# Fitting a minibinder to a greasy patch with an acidic rim

How can a small helical protein cover a hydrophobic patch that is bordered by negative charge? Nonpolar side chains gain from leaving water, whereas carboxylates pay for it unless they find a polar partner. That was the problem posed by this site on a HEAT repeat domain-containing protein from Bacteroidales.

The target sequence: MNLKTQLSKRIGMNQVRQLLLHVGGDEKSIKELYDLIFEEDVTTSFQALWVCTHLNEEDNRLLFDKQNQLIDLVMNSTHTGQRRILLNVLCRQPVPEEFRTDFLDFCLERMMSKQELPATQMLCMKLAYEMCRHIPELLQEYRNLIEIMEPDLLSPAVRAVRRNIYKAITKKRGILKQ

The starting binder: MSKKPSEEEAKEEFAEIINSGGSSKKKDPFVKTIYEHFLKTGNLEESVKLLLLIIKLVKKRESQ

A model of the two together, with the target as the first chain:
Amino acid sequence: MNLKTQLSKRIGMNQVRQLLLHVGGDEKSIKELYDLIFEEDVTTSFQALWVCTHLNEEDNRLLFDKQNQLIDLVMNSTHTGQRRILLNVLCRQPVPEEFRTDFLDFCLERMMSKQELPATQMLCMKLAYEMCRHIPELLQEYRNLIEIMEPDLLSPAVRAVRRNIYKAITKKRGILKQ
Amino acid sequence: MSKKPSEEEAKEEFAEIINSGGSSKKKDPFVKTIYEHFLKTGNLEESVKLLLLIIKLVKKRESQ
């Protein structure tokens, strides 16, 4: 199967399910899928990422040591949809204790930006919380940032995640699935 | 009158706490917290970047 040819054309969810059946448990195919994320053609990149968001737990672990390249890509992307789907993939990865400060700064800025999609804001809020939550002074500044958000002006998704983060702070829990 | 440190003062206090093995006389909670993070990670450059980010966030909050 030639993944590049299939992903360079628009696909639907049925094709994503078929690709998942084909690549599942096959380390070689998953590595080929990962490489397509970095193609210059944004359609190919986006659709490879879309398939990646549906990988099972075992296959998804193959992406964990690629995190820095994904972070570089999202911070340099000029494409709104690409940024959103990249952040979805990053939310399915563990946040290391030695997180990147440039990525935290990116997430803190984008979670407050009315220029970003609500889903992008929400995902940035989750990632920033996970980076901040173990450092008390940093968590306090994160908390101050979400407190100044005007609730009546927030999208439903951003409002819901803000509420869930307040609960997570109180319970001293993470917000991303382990 | 805010007593929050400038970036240069924070870097110097961080260097002092490193050189003293954690016994800095200054007791700035931001600097002490970042020193504890540095002890866990062993990454000095990243810890300085994080210190500067916290100072930036504090200044932004106080200018609001």
């Amino acid at each position: 199967m030639n993944l590049k040819t299939q992903l360079s054309k628009r696909i639907g969810m049925n094709q994503v399910r078929q690709l998942l059946l084909h690549v599942g448990g096959d380390e070689k195919s998953i590595k080929e899928l990962y490489d397509l994320i970095f193609e210059e053609d944004v359609t190919t990149s986006f659709q490879a990422l879309w398939v990646c968001t549906h990988l099972n737990e075992e296959d998804n672990r193959l992406l964990f040591d690629k995190q820095n390249q994904l972070i570089d890509l999202v911070m340099n992307s000029t494409h709104t949809g690409q940024r959103r789907i990249l952040l979805n993939v990053l939310c399915r990865q563990p946040v290391p204790e030695e997180f990147r400060t440039d990525f935290l700064d990116f997430c803190l800025e984008r979670m407050m930006s009315k220029q970003e999609l609500p889903a992008t804001q929400m995902l940035c809020m989750k990632l920033a919380y996970e980076m901040c939550r173990h450092i008390p002074e940093l968590l306090q500044e994160y908390r101050n940032l979400i407190e100044i958000m005007e609730p009546d002006l927030l999208s439903p998704a951003v409002r819901a995640v803000r509420r869930n983060i307040y609960k997570a702070i109180t319970k001293k829990r993470g917000i991303l699935k382990q | 009158m805010s007593k929050k440190p400038s970036e240069e003062e924070a870097k110097e206090e961080f260097a002092e706490i490193i050189n003293s093995g954690g016994s800095s006389k200054k007791k700035d909670p931001f600097v002490k917290t970042i020193y504890e993070h540095f002890l866990k990670t062993g990454n000095l450059e990243e810890s300085v970047k994080l210190l500067l980010l916290i100072i930036k966030l504090v200044k932004k909050r106080e200018s609001q």

All structures and outcomes here were computed by a structure prediction model, not measured, and real binding may differ.

At the start, the binder's third helix laid L50, L53, I54 and L57 across target F99, L104, L108 and L138. Binder K56 and R61 formed salt bridges with target D105 and E141, while the second helix rested against target I135 and E137. Each mutant was made from, and compared with, the working design, meaning the best one so far.

## 1. L50→I + L53→A + K56→R + L57→P

The swaps L50→I + L53→A + K56→R + L57→P were predicted to be very harmful, leaving no reliable bound arrangement. Proline probably disrupted the third helix, and alanine would offer target T101, L104 and D105 less surface than leucine had. No single swap could be blamed, and the starting design was retained.

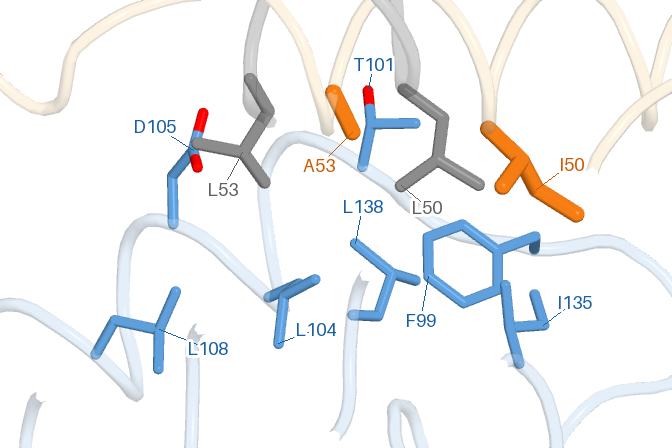
Binder L50→I + L53→A near target F99, T101 and L104, with old side chains gray, new ones orange and target residues blue. Here and below, any dashes link polar atoms that lie close in one sampled model; some don't hold up in repeat predictions, and the text doesn't count them.

## 2. L50→P + I54→F

L50→P + I54→F was also predicted to do severe harm. The original residues had touched target F99 and L138, but the mutant could not be placed with confidence. Proline lacks the backbone hydrogen that a helix needs, and phenylalanine may have crowded the interface.

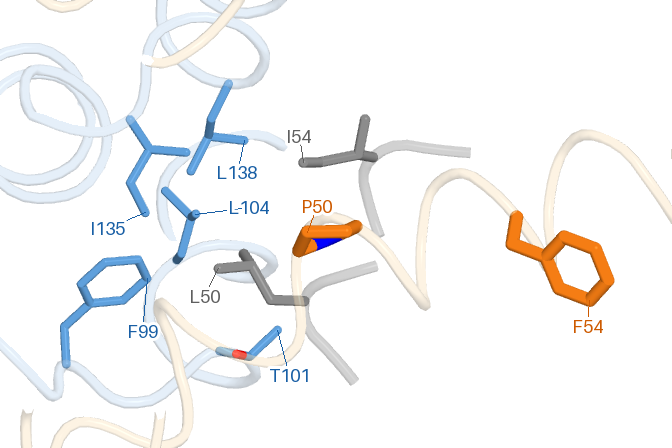
Binder L50→P + I54→F laid onto the earlier design's pose, near target F99, I135 and L138.

## 3. F30→H + H37→F + K56→H + R61→Q

Together, F30→H + H37→F + K56→H + R61→Q were predicted to be harmless but no improvement, and were dropped. The salt bridges to target D105 and E141 disappeared. Meanwhile, binder H30 hydrogen-bonded to target E141, binder F37 reached target F99, and binder Q61 reached target L145. Either gains offset losses, or those bridges contributed little.

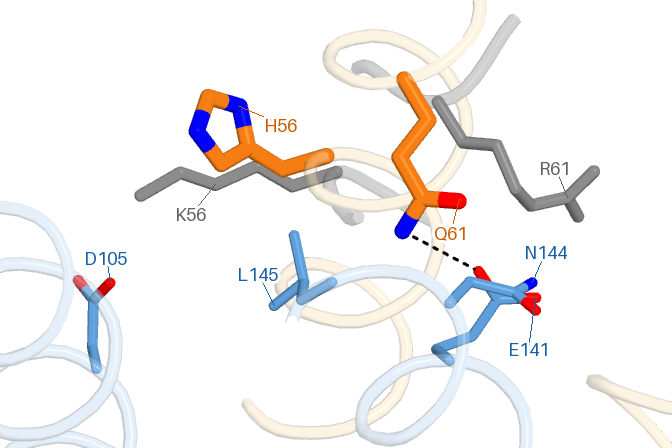
Binder K56→H + R61→Q with target D105, E141, N144 and L145.

## 4. L57→M

The single swap L57→M was predicted to be helpful and entered the working design. Leucine had touched target L108 and E141; methionine kept both and extended to L138, Y142 and L145. Its longer, unbranched side chain probably followed this largely nonpolar surface more closely. Elsewhere, binder P29, F30 and H37 gained contact with target E137, E141 and F99, respectively, while binder T41 left target E98.

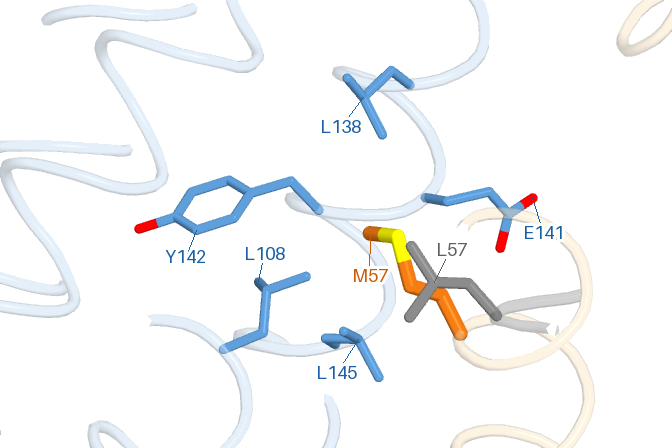
Binder L57→M among target L108, L138, E141, Y142 and L145.

## 5. R61→S

R61→S was predicted to be harmless, and the working design stayed as it was. Serine still touched target N144 but gave up the salt bridge to E141. That bridge was apparently dispensable, as ion pairs often are when water competes for both partners.

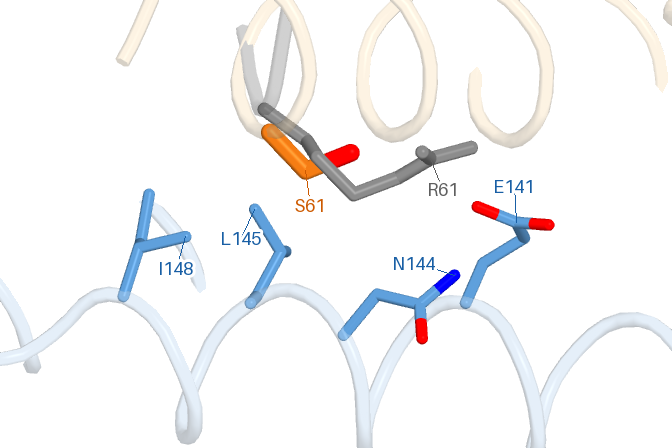
Binder R61→S beside target E141, N144, L145 and I148.

## 6. E46→Q + K60→L

The prediction for E46→Q + K60→L was harmful. Binder Q46 traded a hydrogen bond with target T101 for one with the backbone of target F99, while binder L60 touched target L145 as lysine had. Binder K40 gained a salt bridge to target E97, but binder H37, L50 and L53 each lost some packing. The pair may have shifted the binder into a poorer fit.

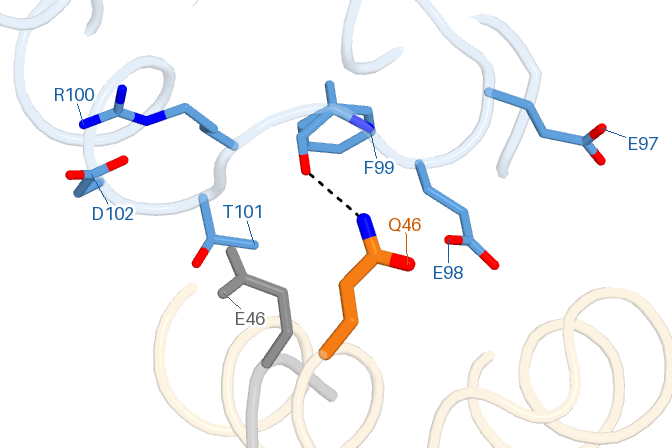
Binder E46→Q near target E97, E98, F99 and T101.

## 7. E46→A + L50→I

E46→A + L50→I was predicted to be strongly harmful. Alanine only grazed target T101 and lost the hydrogen bond. Isoleucine kept target F99 and gained I135, but let go of T101 and L138, and the binder's second helix lost contacts too. Both the missing bond and isoleucine's branching near the backbone could have contributed.

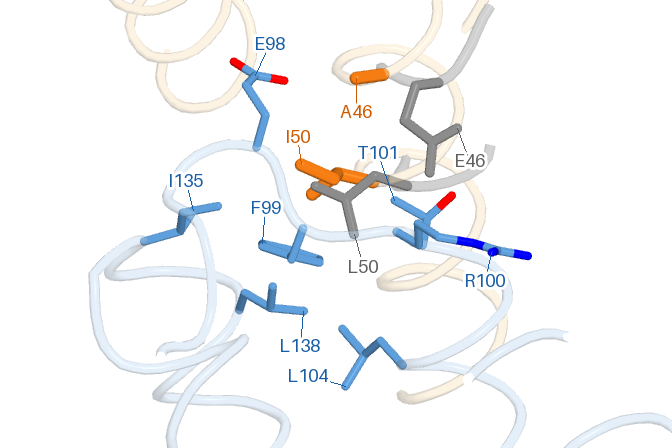
Binder E46→A + L50→I with target F99, T101, I135 and L138.

## 8. L53→W

On its own, L53→W was predicted to be very harmful. Leucine had nestled among target T101, L104, D105 and L108, whereas tryptophan yielded no convincing complex. Its large, rigid rings probably did not fit that space, however hydrophobic they were.

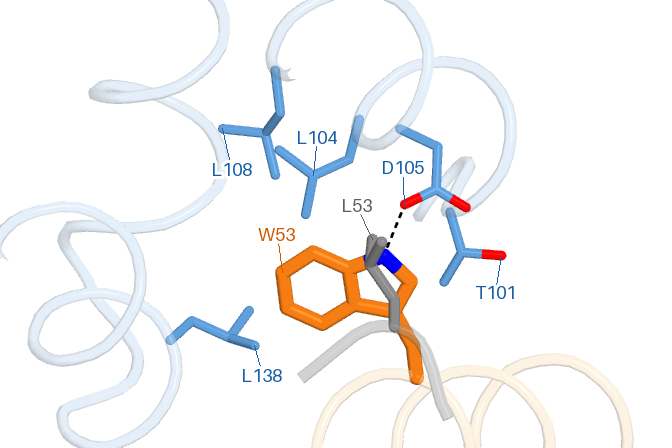
Binder L53→W among target T101, L104, D105 and L108.

## 9. P29→A + L44→F + E45→K + R61→S

The combination P29→A + L44→F + E45→K + R61→S was predicted to be helpful, and all four swaps were carried forward. Binder A29 touched target E137 as proline had, while binder F44 and K45 made no lasting target contact. Binder S61 again lost the bridge to target E141, but the unchanged binder loop residue K26 now paired with both E137 and E141.

Removing proline may have let that loop settle differently, and E45→K may have suited the acidic surface from a distance. Neither was tested alone, and R61→S by itself had been neutral.

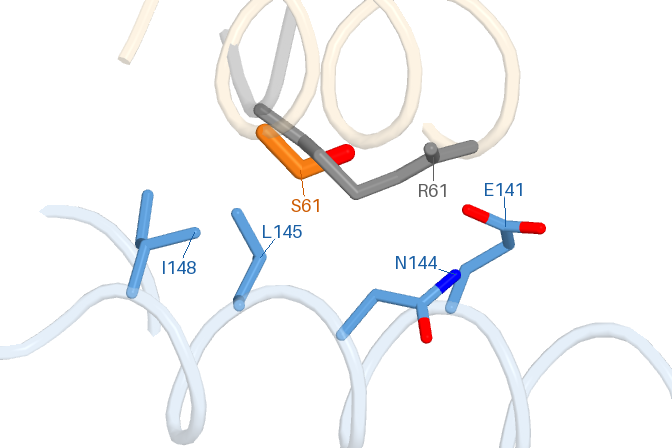
Binder R61→S with target E141, N144, L145 and I148.

## 10. K26→E + L53→E + K60→E + Q64→E

Severe harm was predicted for K26→E + L53→E + K60→E + Q64→E, and the binder's placement became uncertain. Glutamate replaced the lysine paired with target E137 and E141, the leucine against target L104 and L108, and the residues touching target L145 and I148. Charge repulsion and the cost of burying a carboxylate were both plausible causes.

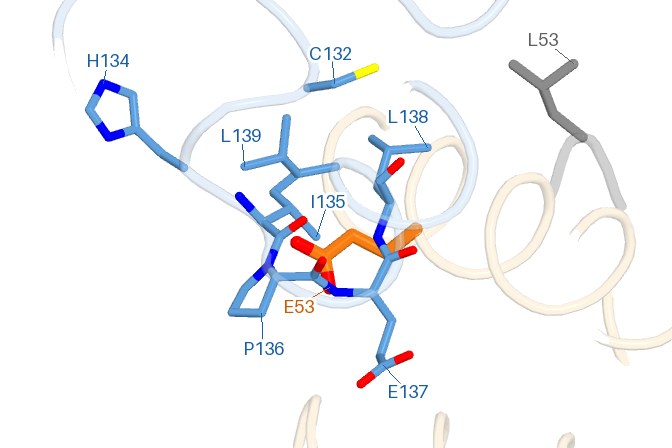
Binder L53→E laid onto the earlier design's pose, with target I135, E137 and L138 among the residues drawn.

## 11. H37→F

H37→F was predicted to be harmless, without enough benefit to be kept. Phenylalanine maintained the contact with target F99 and added I135, and binder E46 gained a hydrogen bond to the backbone of target T101. Either ring seemed adequate here, and extra contacts did not guarantee a better design.

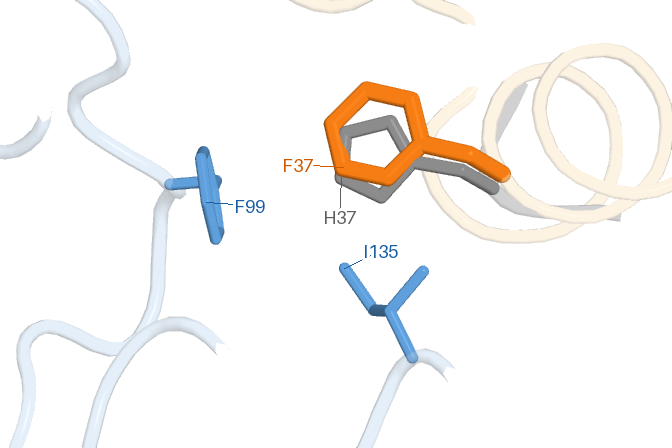
Binder H37→F beside target F99 and I135.

## 12. F30→L + H37→F + M57→L + K60→I

The mutant F30→L + H37→F + M57→L + K60→I was predicted to be neutral and was set aside. Binder L57 fell back to target L108 and E141, binder L30 lost target E141, and binder I60 scarcely reached target L145. Binder F37 again added target I135.

Given its earlier benefit, losing methionine might have been expected to hurt. Other swaps may have compensated, or methionine may have mattered less in this background; the contacts did not settle it.

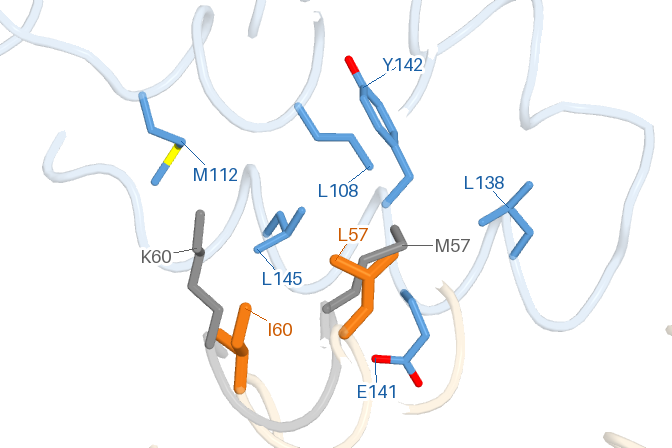
Binder M57→L + K60→I near target L108, M112, Y142 and L145.

## 13. G21→H + S63→G

G21→H + S63→G was predicted to be helpful and became the working design. Neither position, one in the binder's first helix and one in its tail, held a steady contact with the target before or after, so contacts did not explain the gain. Replacing a helical glycine might have steadied the fold, but the swaps were not separated.

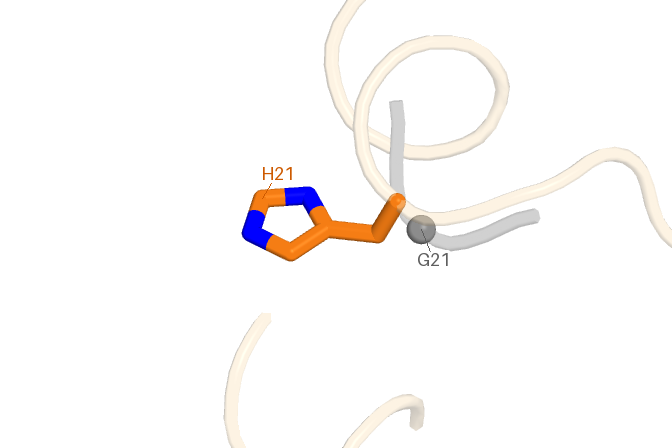
Binder G21→H, with no target residue close enough to be drawn.

## 14. L53→K

The swap L53→K was predicted to be highly harmful, with no dependable docking left. Although target D105 offered a possible charge partner, leucine had also lain against target L104 and L108. Burying lysine's charge there probably cost more than a salt bridge could repay.

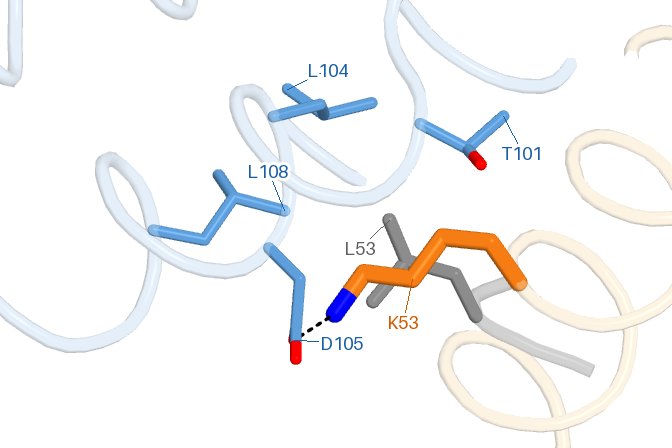
Binder L53→K with target T101, L104, D105 and L108.

## 15. D28→E

D28→E came out as harmless in the prediction and was not adopted. It preserved the charge and lengthened the side chain by one methylene, at a position where neither residue consistently met the target.

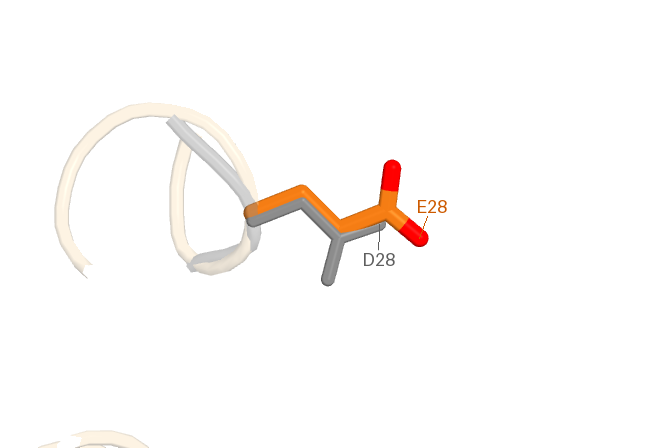
Binder D28→E, with no target residue near enough to show.

## 16. A29→L + E46→R + M57→F + K60→H

A29→L + E46→R + M57→F + K60→H was predicted to be very harmful and gave no trustworthy complex. Arginine reversed the charge of the residue that had hydrogen-bonded to target T101, and rigid phenylalanine replaced methionine against target L108, Y142 and L145. Either could have spoiled the fit, as could the swaps facing target E137 and M112.

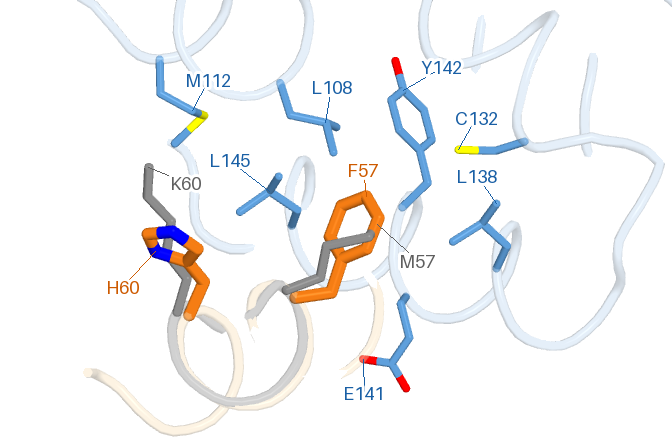
Binder M57→F + K60→H near target L108, M112, Y142 and L145.

## 17. K25→D + F38→Y

K25→D + F38→Y was predicted to be harmless, leaving the working design unchanged. Neither position engaged the target steadily in either form, which probably explained why a charge reversal and an added hydroxyl were tolerated.

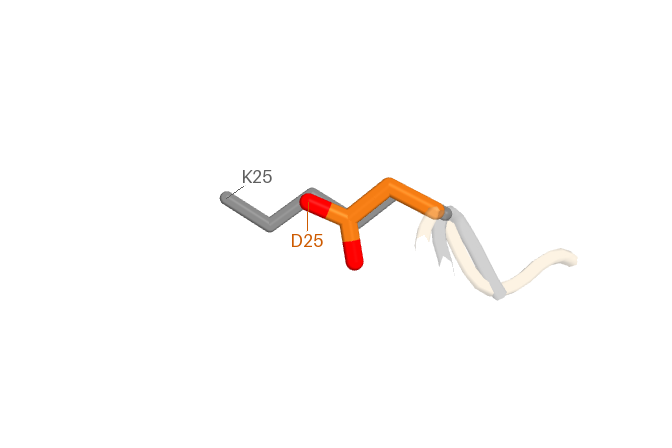
Binder K25→D, with no target residue within drawing distance.

## What this target wanted from a binder

The best design was mutant 13, predicted to be far better than the start. It carried G21→H + P29→A + L44→F + E45→K + L57→M + R61→S + S63→G.

Its sequence: MSKKPSEEEAKEEFAEIINSHGSSKKKDAFVKTIYEHFLKTGNFKESVKLLLLIIKMVKKSEGQ

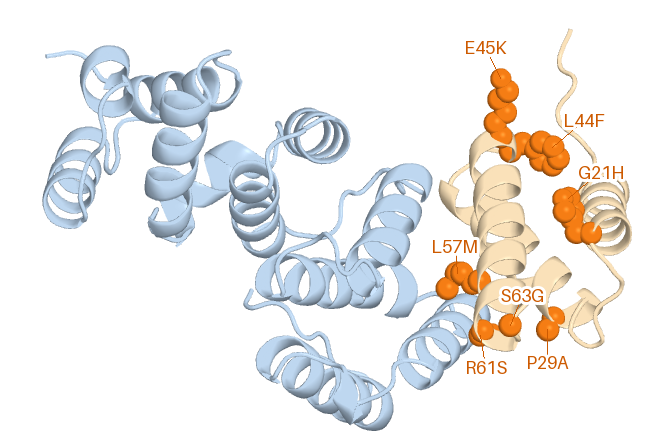
The whole final complex, with the target pale blue, the binder pale orange and side chains that differ from the start as orange spheres.

The predictions favored an intact third helix with an aliphatic face: binder L50 against target F99 and L138, binder L53 against target L104 and L108, and binder I54 against target L138. The evidence was clearest for leucine at 53, where both a bulky and a charged replacement did great harm alone. At 57, flexible methionine was the only swap shown to help by itself, although leucine was tolerated in a later combination.

Around that core, the predictions favored keeping binder E46 hydrogen-bonded to target T101 and binder K26 near target E137 and E141, though neither was varied alone. Binder position 37 accepted histidine or phenylalanine, and 61 needed no salt bridge. Beyond bulk or charge at 53, the combined swaps suggested avoiding proline in the third helix and added carboxylates facing the acidic rim.